# Fitting a helical minibinder to an anti-sigma factor antagonist

One threonine on this anti-sigma factor antagonist from Clostridiaceae meets both helices of the starting minibinder, offering its side chain for packing and its backbone for a hydrogen bond. Beside it lies a largely nonpolar surface bordered by lysines. Structures and effects on binding all come from computation here, and none has been measured.

Target sequence: MIIETYIQEHIKIVKISGEVNFENYREFGEGLMRSIKGSHNILLDLEGLTYLNSMGLSCIVKAYAFVKKDKRDFKLCALKEPIKKLFTITKLDKMIALYETLEDARSAYKK

Starting binder: MSENEYLLFLIKNFIDLLKDWIEDDDDDDDGFDMKEYLPDLQDAAKELKEKIKKEKKKKKKKKK

This is the structural model for those sequences.
Amino acid sequence: MIIETYIQEHIKIVKISGEVNFENYREFGEGLMRSIKGSHNILLDLEGLTYLNSMGLSCIVKAYAFVKKDKRDFKLCALKEPIKKLFTITKLDKMIALYETLEDARSAYKK
Amino acid sequence: MSENEYLLFLIKNFIDLLKDWIEDDDDDDDGFDMKEYLPDLQDAAKELKEKIKKEKKKKKKKKK
């Protein structure tokens, strides 16, 4: 699993690729928490995320809680269907903003 | 084996993880209130469990 970060138009985009599983979820959680530090609003780009278990889901929720506590916005985009199902069945889609594409999420931040 | 049974397993594991966090973290922050979210997640698990039971009952009636 790979985490890549870049800043575009005052938004920190955190791109996650690969699988988050029992073997690597601690690395994922630590890397994600490092990536969301600072003062930027956060956009998680999940286009490359192919598998997510409960531990990985917990890492994302923890990151969301941290960013919200810090009074910053936290959005997700480009979820593959199996990953999106995890958010809908847990009702997290009602609390965390999900977008179909990176461009949709960027447009929401510009408003 | 079914998709709903897999999702129920995932939700139950997620509930356990959230309970551990609430017990380990005494800080009641106003950012994301896990204590307020946990009942909604538990309700989602109950609803899914009932769907699984109804699916099994419908399969038995179909054989009659």
């Amino acid at each position: 699993m790979i985490i890549e970060t870049y800043i575009q138009e005052h938004i920190k985009i955190v791109k996650i690729s690969g699988e988050v599983n029992f073997e690597n979820y601690r690395e994922f959680g630590e890397g994600l928490m490092r990536s969301i530090k600072g003062s930027h609003n956060i956009l998680l780009d999940l286009e490359g995320l192919t598998y997510l278990n409960s531990m990985g889901l917990s890492c994302i929720v923890k990151a969301y809680a941290f960013v919200k506590k810090d009074k910053r916005d936290f959005k997700l985009c480009a979820l593959k269907e199996p990953i999106k199902k995890l958010f809908t069945i847990t009702k997290l889609d009602k609390m965390i903003a999900l977008y179909e594409t990176l461009e949709d999420a960027r447009s929401a931040y510009k408003k | 084996m079914s998709e709903n049974e897999y999702l129920l397993f995932l939700i139950k594991n997620f509930i356990d993880l959230l309970k551990d966090w609430i017990e380990d973290d005494d800080d009641d922050d106003d950012g994301f209130d896990m204590k307020e979210y946990l009942p909604d997640l538990q309700d989602a698990a109950k609803e899914l469990k009932e769907k699984i039971k109804k699916e099994k009952k419908k399969k038995k009636k179909k054989k009659k």

The threonine is target T90. On binder helix 1, F14 lies against target L57, S58, V61, T90 and L92. On helix 2, Y37 hydrogen bonds to the T90 backbone and rests on L92 and M95.

Every replacement is in the binder, and contact partners numbered 51 or higher belong to the target. Each variant is compared with the parent sequence, the best design up to that point.

## Variant 1

W21->E, D40->Y and L41->P together lower predicted affinity. W21 had rested on target K62 and L41 on T90, while D40 only grazed K91. The variant has no reliable pose, so its contacts cannot be read. Proline inside helix 2 is a reasonable suspect because it interrupts backbone hydrogen bonding.

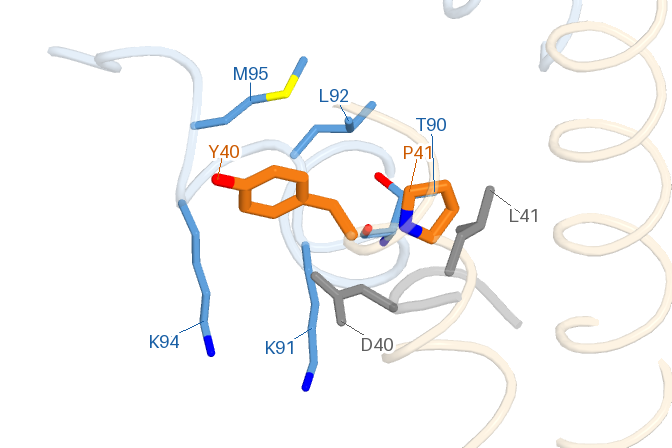
D40->Y and L41->P near target T90, K91, L92, K94 and M95, with old side chains gray, new ones orange and target residues blue. Dashes in these pictures mark polar contacts in a single prediction; the description keeps to bonds found in a majority of the models.

## Variant 2

With F14->R, D30->L and D40->E, computed binding falls sharply. No dependable placement emerges. Binder positions 30 and 40 had little contact to lose, whereas F14 covered the middle of the site. Putting a charged arginine against target L57, V61 and L92 is probably the main cost.

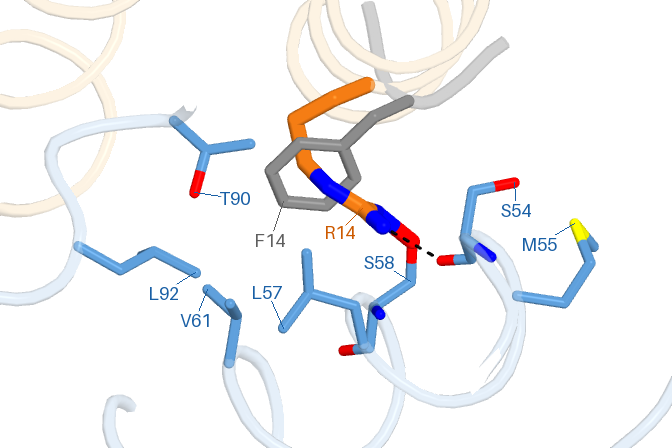
F14->R among target S54, M55, L57, S58, V61, T90 and L92.

## Variant 3

L7->I, F14->N and D29->Y give a much lower predicted affinity. Again the binder's position is uncertain. L7 had leaned on target K85, and D29 just reached K69. Asparagine is small and polar, so it seems a poor substitute for F14, though the other replacements may contribute.

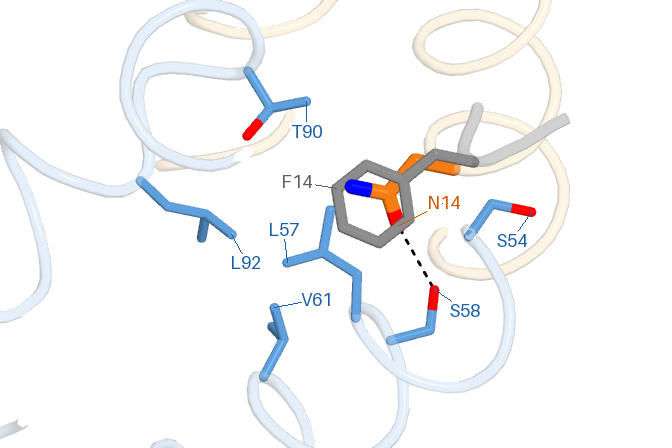
F14->N with target S54, L57, S58, V61, T90 and L92.

## Variant 4

D30->V and L41->V send computed binding up. D30 had no persistent partner, and valine there brushes target A65 and K69. V41 keeps the leucine's contact with T90, while binder L17 gains S58. These modest changes do not clearly explain the gain, although removing a charge from the binder's acidic stretch may help. This becomes the parent sequence.

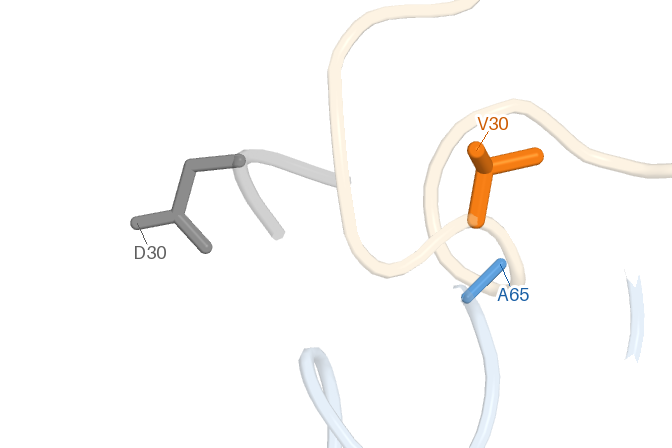
D30->V beside target A65, with the old binder superposed on the new pose.

## Variant 5

Combining F14->L, D40->L and binder K63->N brings computed binding down steeply. Leucine at 14 keeps target S58 and T90 but loses L57, V61 and L92. Binder L10 also loses its backbone hydrogen bond to S54. L40 gains packing against K91, and position 63 stays out of the interface. Leucine is nonpolar but appears too small to cover the ring's footprint.

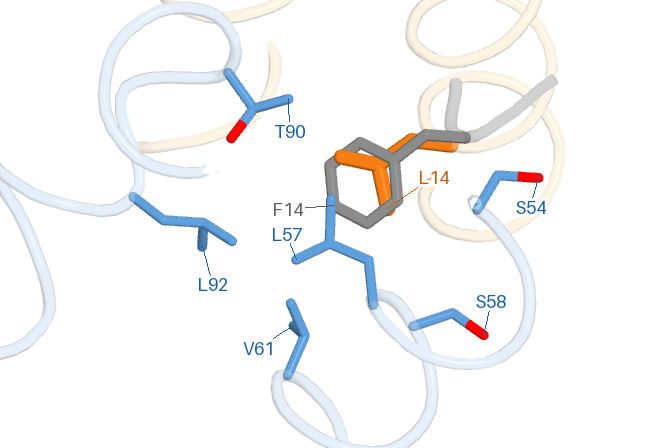
F14->L against target S54, L57, S58, V61, T90 and L92.

## Variant 6

For Y6->R, F14->L and D40->S, predicted affinity is far lower. L14 reaches target L57, S58 and T90, yet again misses V61 and L92. R6 gives up the tyrosine's hydrogen bond to target Y51, and S40 only skims K91, as the aspartate did. A second large drop with different companions strengthens the case against leucine at 14.

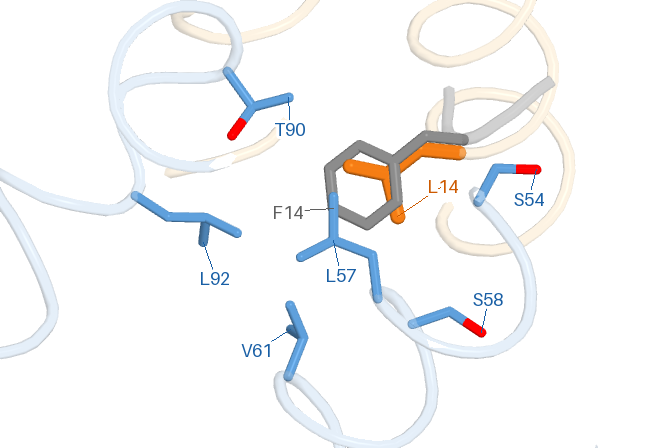
F14->L with target S54, L57, S58, V61, T90 and L92 around it.

## Variant 7

L10->F, D40->L and L48->V make predicted affinity higher. In helix 1, F10 retains the leucine's packing on target S54 and L86 and extends to N53, L57 and T90, though the backbone hydrogen bond goes. In helix 2, L40 lies against K91, whose long carbon chain can suit a nonpolar neighbor, and V48 picks up I89.

The broader packing plausibly outweighs the loss of the Y6 hydrogen bond to target Y51 and the D29 salt bridge to K69. All three replacements enter the parent sequence.

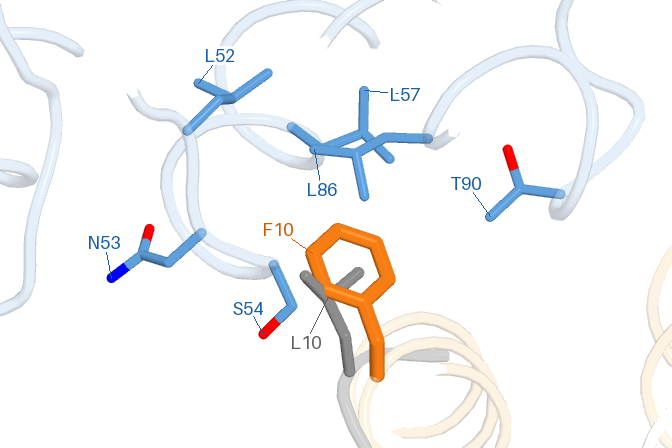
L10->F beside target L52, N53, S54, L57, L86 and T90.

## Variant 8

After N13->Q, F14->L and Y37->M, computed binding is down by a wide margin. The binder shifts, leaving L14 on target L92 alone and M37 on M95 alone. Methionine cannot supply the tyrosine's hydrogen bond to T90. Q13 loses a faint contact with S54, and binder F32 leaves V61, Y64 and M95. Removing a central ring from each helix probably unseats the interface.

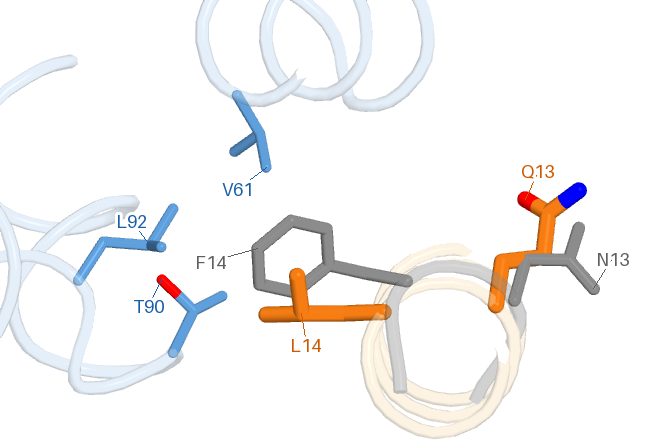
F14->L and N13->Q with target V61, T90 and L92, the old binder overlaid on the new pose.

## Variant 9

E3->W, D33->I and Y37->V lower predicted affinity greatly. W3 finds no lasting partner, while I33 gains target A65. V37 touches V61 and M95 but gives up T90, K91 and L92, including the backbone hydrogen bond. Binder F10 also comes off T90. The likeliest reading is that valine lacks both the reach and the hydroxyl this position uses.

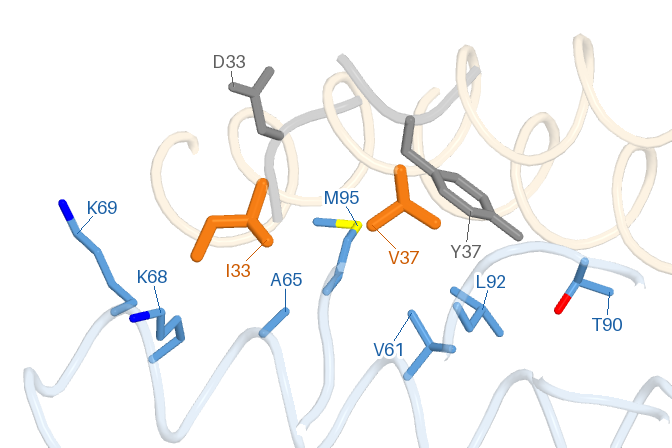
Y37->V and D33->I near target V61, A65, K68, K69, T90, L92 and M95.

## Variant 10

Computed binding with L7->I, L17->F and L18->V goes down. I7 keeps target I89. F17 holds S58 but trades S54 and M55 for V61 and K62, while the shorter V18 no longer reaches V61. Binder V48 loses I89 too. The original leucines seem to cover this target helix better, and both branched newcomers are less comfortable in a helix.

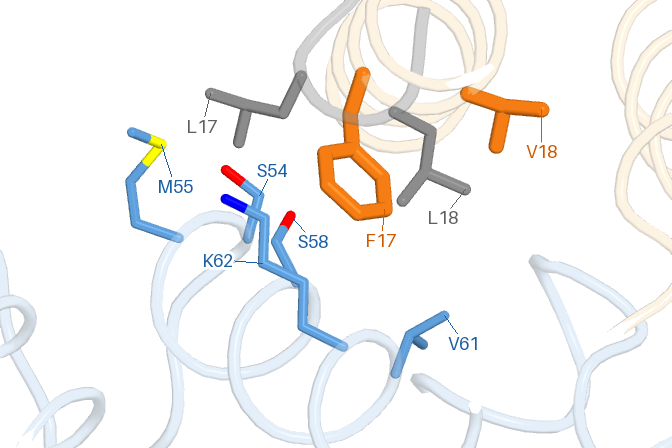
L17->F and L18->V along target S54, M55, S58, V61 and K62.

## Variant 11

L7->Y, W21->D and D33->I raise predicted affinity. Y7 adds target K85 to the existing I89 contact. D21 gives up the tryptophan's contact with A65 but stays against K62 and hydrogen bonds to S58, a sensible setting for a small acid. Where D33 barely met M95, I33 packs against Y64, A65, K68 and K69.

Binder F32 withdraws from V61 and Y64, and F14 from L92, while Y37 gains V61 and L40 gains M95. Any of the replacements could contribute, and D33->I was not enough in variant 9. All are carried into the parent sequence.

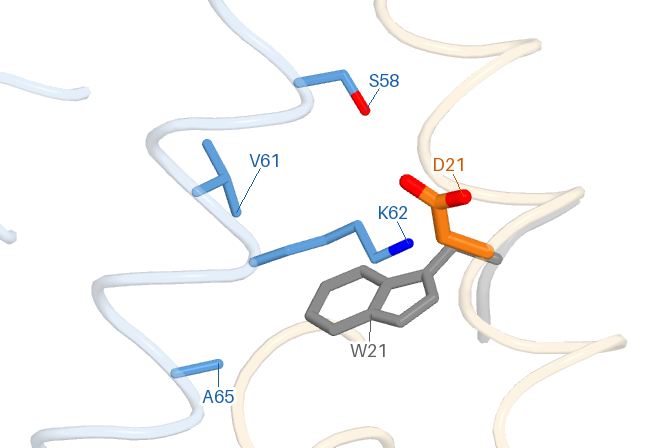
W21->D with target S58, V61, K62 and A65.

## Variant 12

With F10->L, Y37->R and A44->M, computed binding drops heavily. The complex has no trustworthy pose. The variant removes the broad F10 contact, puts a charge where Y37 met target V61, L92 and M95, and enlarges an alanine lying against T90 and K91. Each is a plausible liability, and their effects cannot be separated.

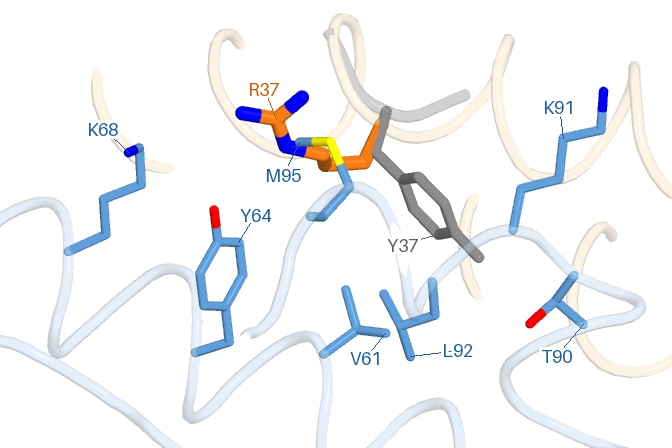
Y37->R near target V61, Y64, K68, T90, K91, L92 and M95, with the variant superposed on the earlier design's pose.

## Variant 13

Y7->V, F14->E and D27->A leave predicted affinity much lower. E14 hydrogen bonds to target S58 and still touches L57, but abandons V61 and T90. V7 loses K85, and A27 loses the loop's salt bridge to K69, although binder D29 forms one instead. A new hydrogen bond apparently cannot pay for placing a carboxylate on this nonpolar patch.

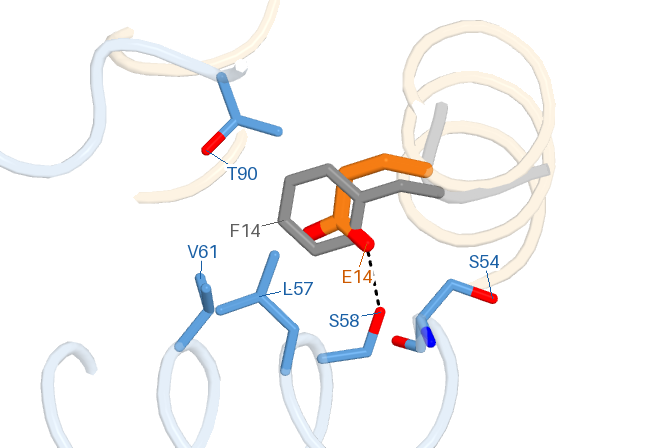
F14->E among target S54, L57, S58, V61 and T90.

## Variant 14

The pair Y37->W and V41->T takes computed binding far down. W37 retains a hydrogen bond to the target T90 backbone and packing on L92 and M95, but loses V61. T41 exchanges packing on T90 for a bond to its backbone. Further along, binder V30 loses K69, and I33 loses K68 and K69. The bulkier ring may displace helix 2, or the added polarity at 41 may be costly.

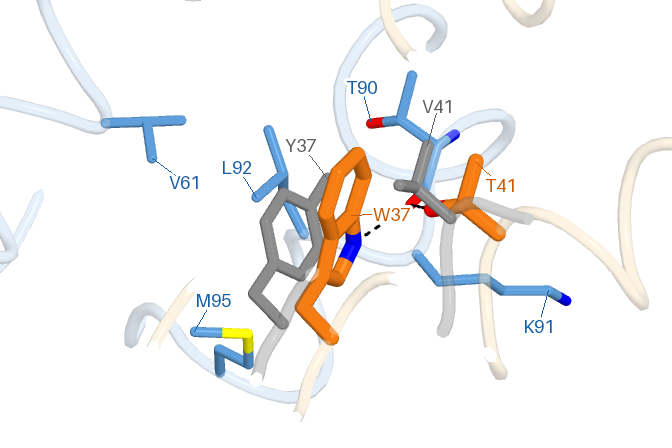
Y37->W and V41->T by target V61, T90, K91, L92 and M95.

## Variant 15

N13->Q and K35->R leave predicted affinity essentially unchanged. The longer Q13 packs against target S54 and hydrogen bonds to it, where asparagine only grazed it. Position 35 makes no regular contact in either form. A hydrogen bond at the rim may do little more than replace one to water. The parent sequence stays as it is.

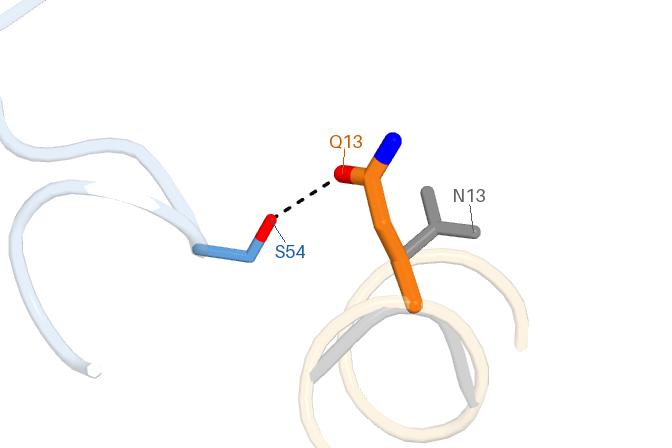
N13->Q next to target S54.

## Variant 16

On making Y7->L and E47->D, computed binding goes down. L7 keeps target I89 but loses K85, while D47 preserves the salt bridge to K91. The visible loss points to the tyrosine ring lying along the lysine, although shortening the acid could also matter.

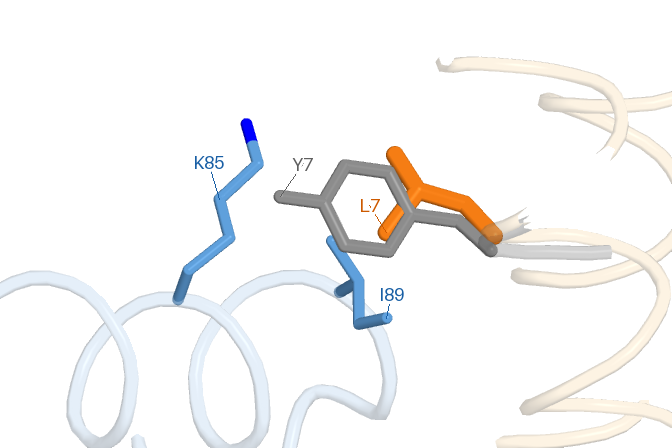
Y7->L beside target K85 and I89.

## Variant 17

F14->H, I33->N and L40->F yield lower predicted affinity. H14 keeps target L57 and T90 but loses S58 and V61. N33 loses all of the isoleucine's packing, and F40 holds K91 without reaching K94 or M95. Binder F32 moves onto Y64, A65 and M95, perhaps compensating in part, while D21 loses its bond to S58. The more polar residues at 14 and 33 seem to cover their patches poorly.

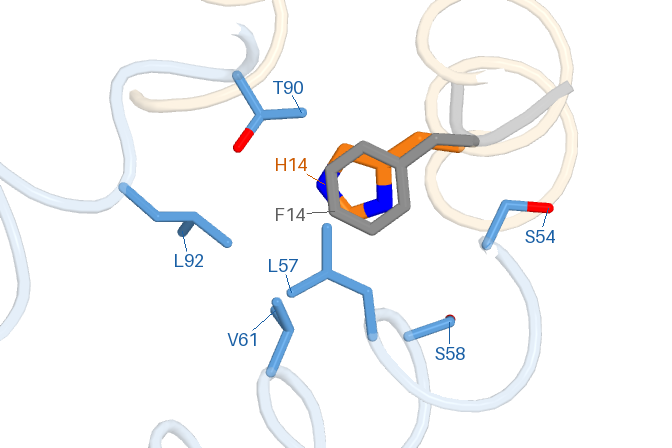
F14->H with target S54, L57, S58, V61, T90 and L92.

## Variant 18

D29->L with A44->V lowers computed binding substantially. L29 still touches target K69, though without a complementary charge. V44 keeps K91 but loses T90, and binder F10 also leaves T90 while I33 leaves K69. A branched side chain at 44 may hold the binder away from the threonine, consistent with the result for methionine there, but neither was tested alone.

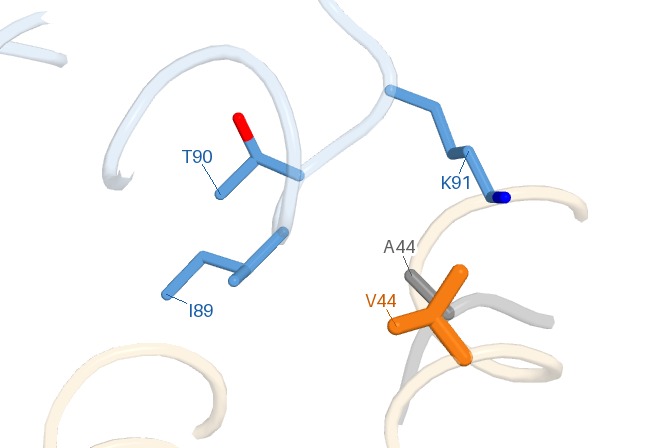
A44->V near target I89, T90 and K91.

## What the target wants

The best design is variant 11, with predicted affinity far above the start and a confidently modelled interface. It carries L7->Y, L10->F, W21->D, D30->V, D33->I, D40->L, L41->V and L48->V.

Final binder: MSENEYYLFFIKNFIDLLKDDIEDDDDDDVGFIMKEYLPLVQDAAKEVKEKIKKEKKKKKKKKK

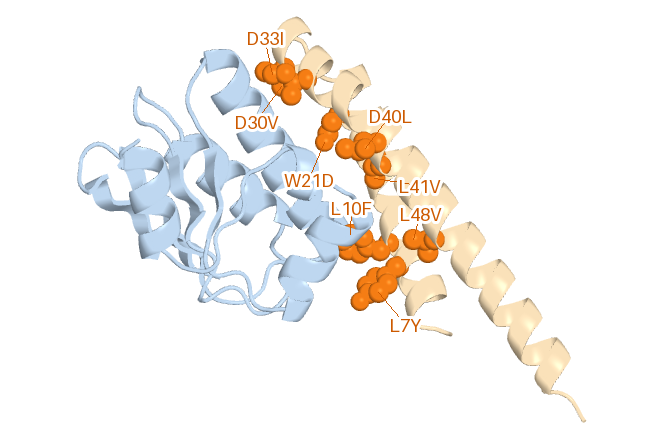
The final complex, with the target pale blue, the binder pale orange and side chains that differ from the start as orange spheres.

The predictions favor aromatic rings gathered around target T90. Binder F14 covers L57, S58 and V61, F10 extends toward N53, S54 and L86, and Y37 combines packing on V61, L92 and M95 with a hydrogen bond to the T90 backbone. Every variant that changed F14 or Y37 had lower computed binding, though always alongside other replacements.

Around these rings, the models prefer nonpolar residues of matched size: leucines at binder 17 and 18 along the target helix, V30 and I33 near A65 and K69, L40 against K91, K94 and M95, and compact V41 and A44 against T90. Y7 spans target K85 and I89. Acids fit at the edges, with binder D21 by S58 and K62, D27 paired with K69, and E47 with K91.

The predictions argue against charged, polar or smaller residues at binder 14, substitutes for tyrosine at 37, extra bulk at 44 and proline within helix 2. They also give little reason to trade nonpolar packing for an extra hydrogen bond.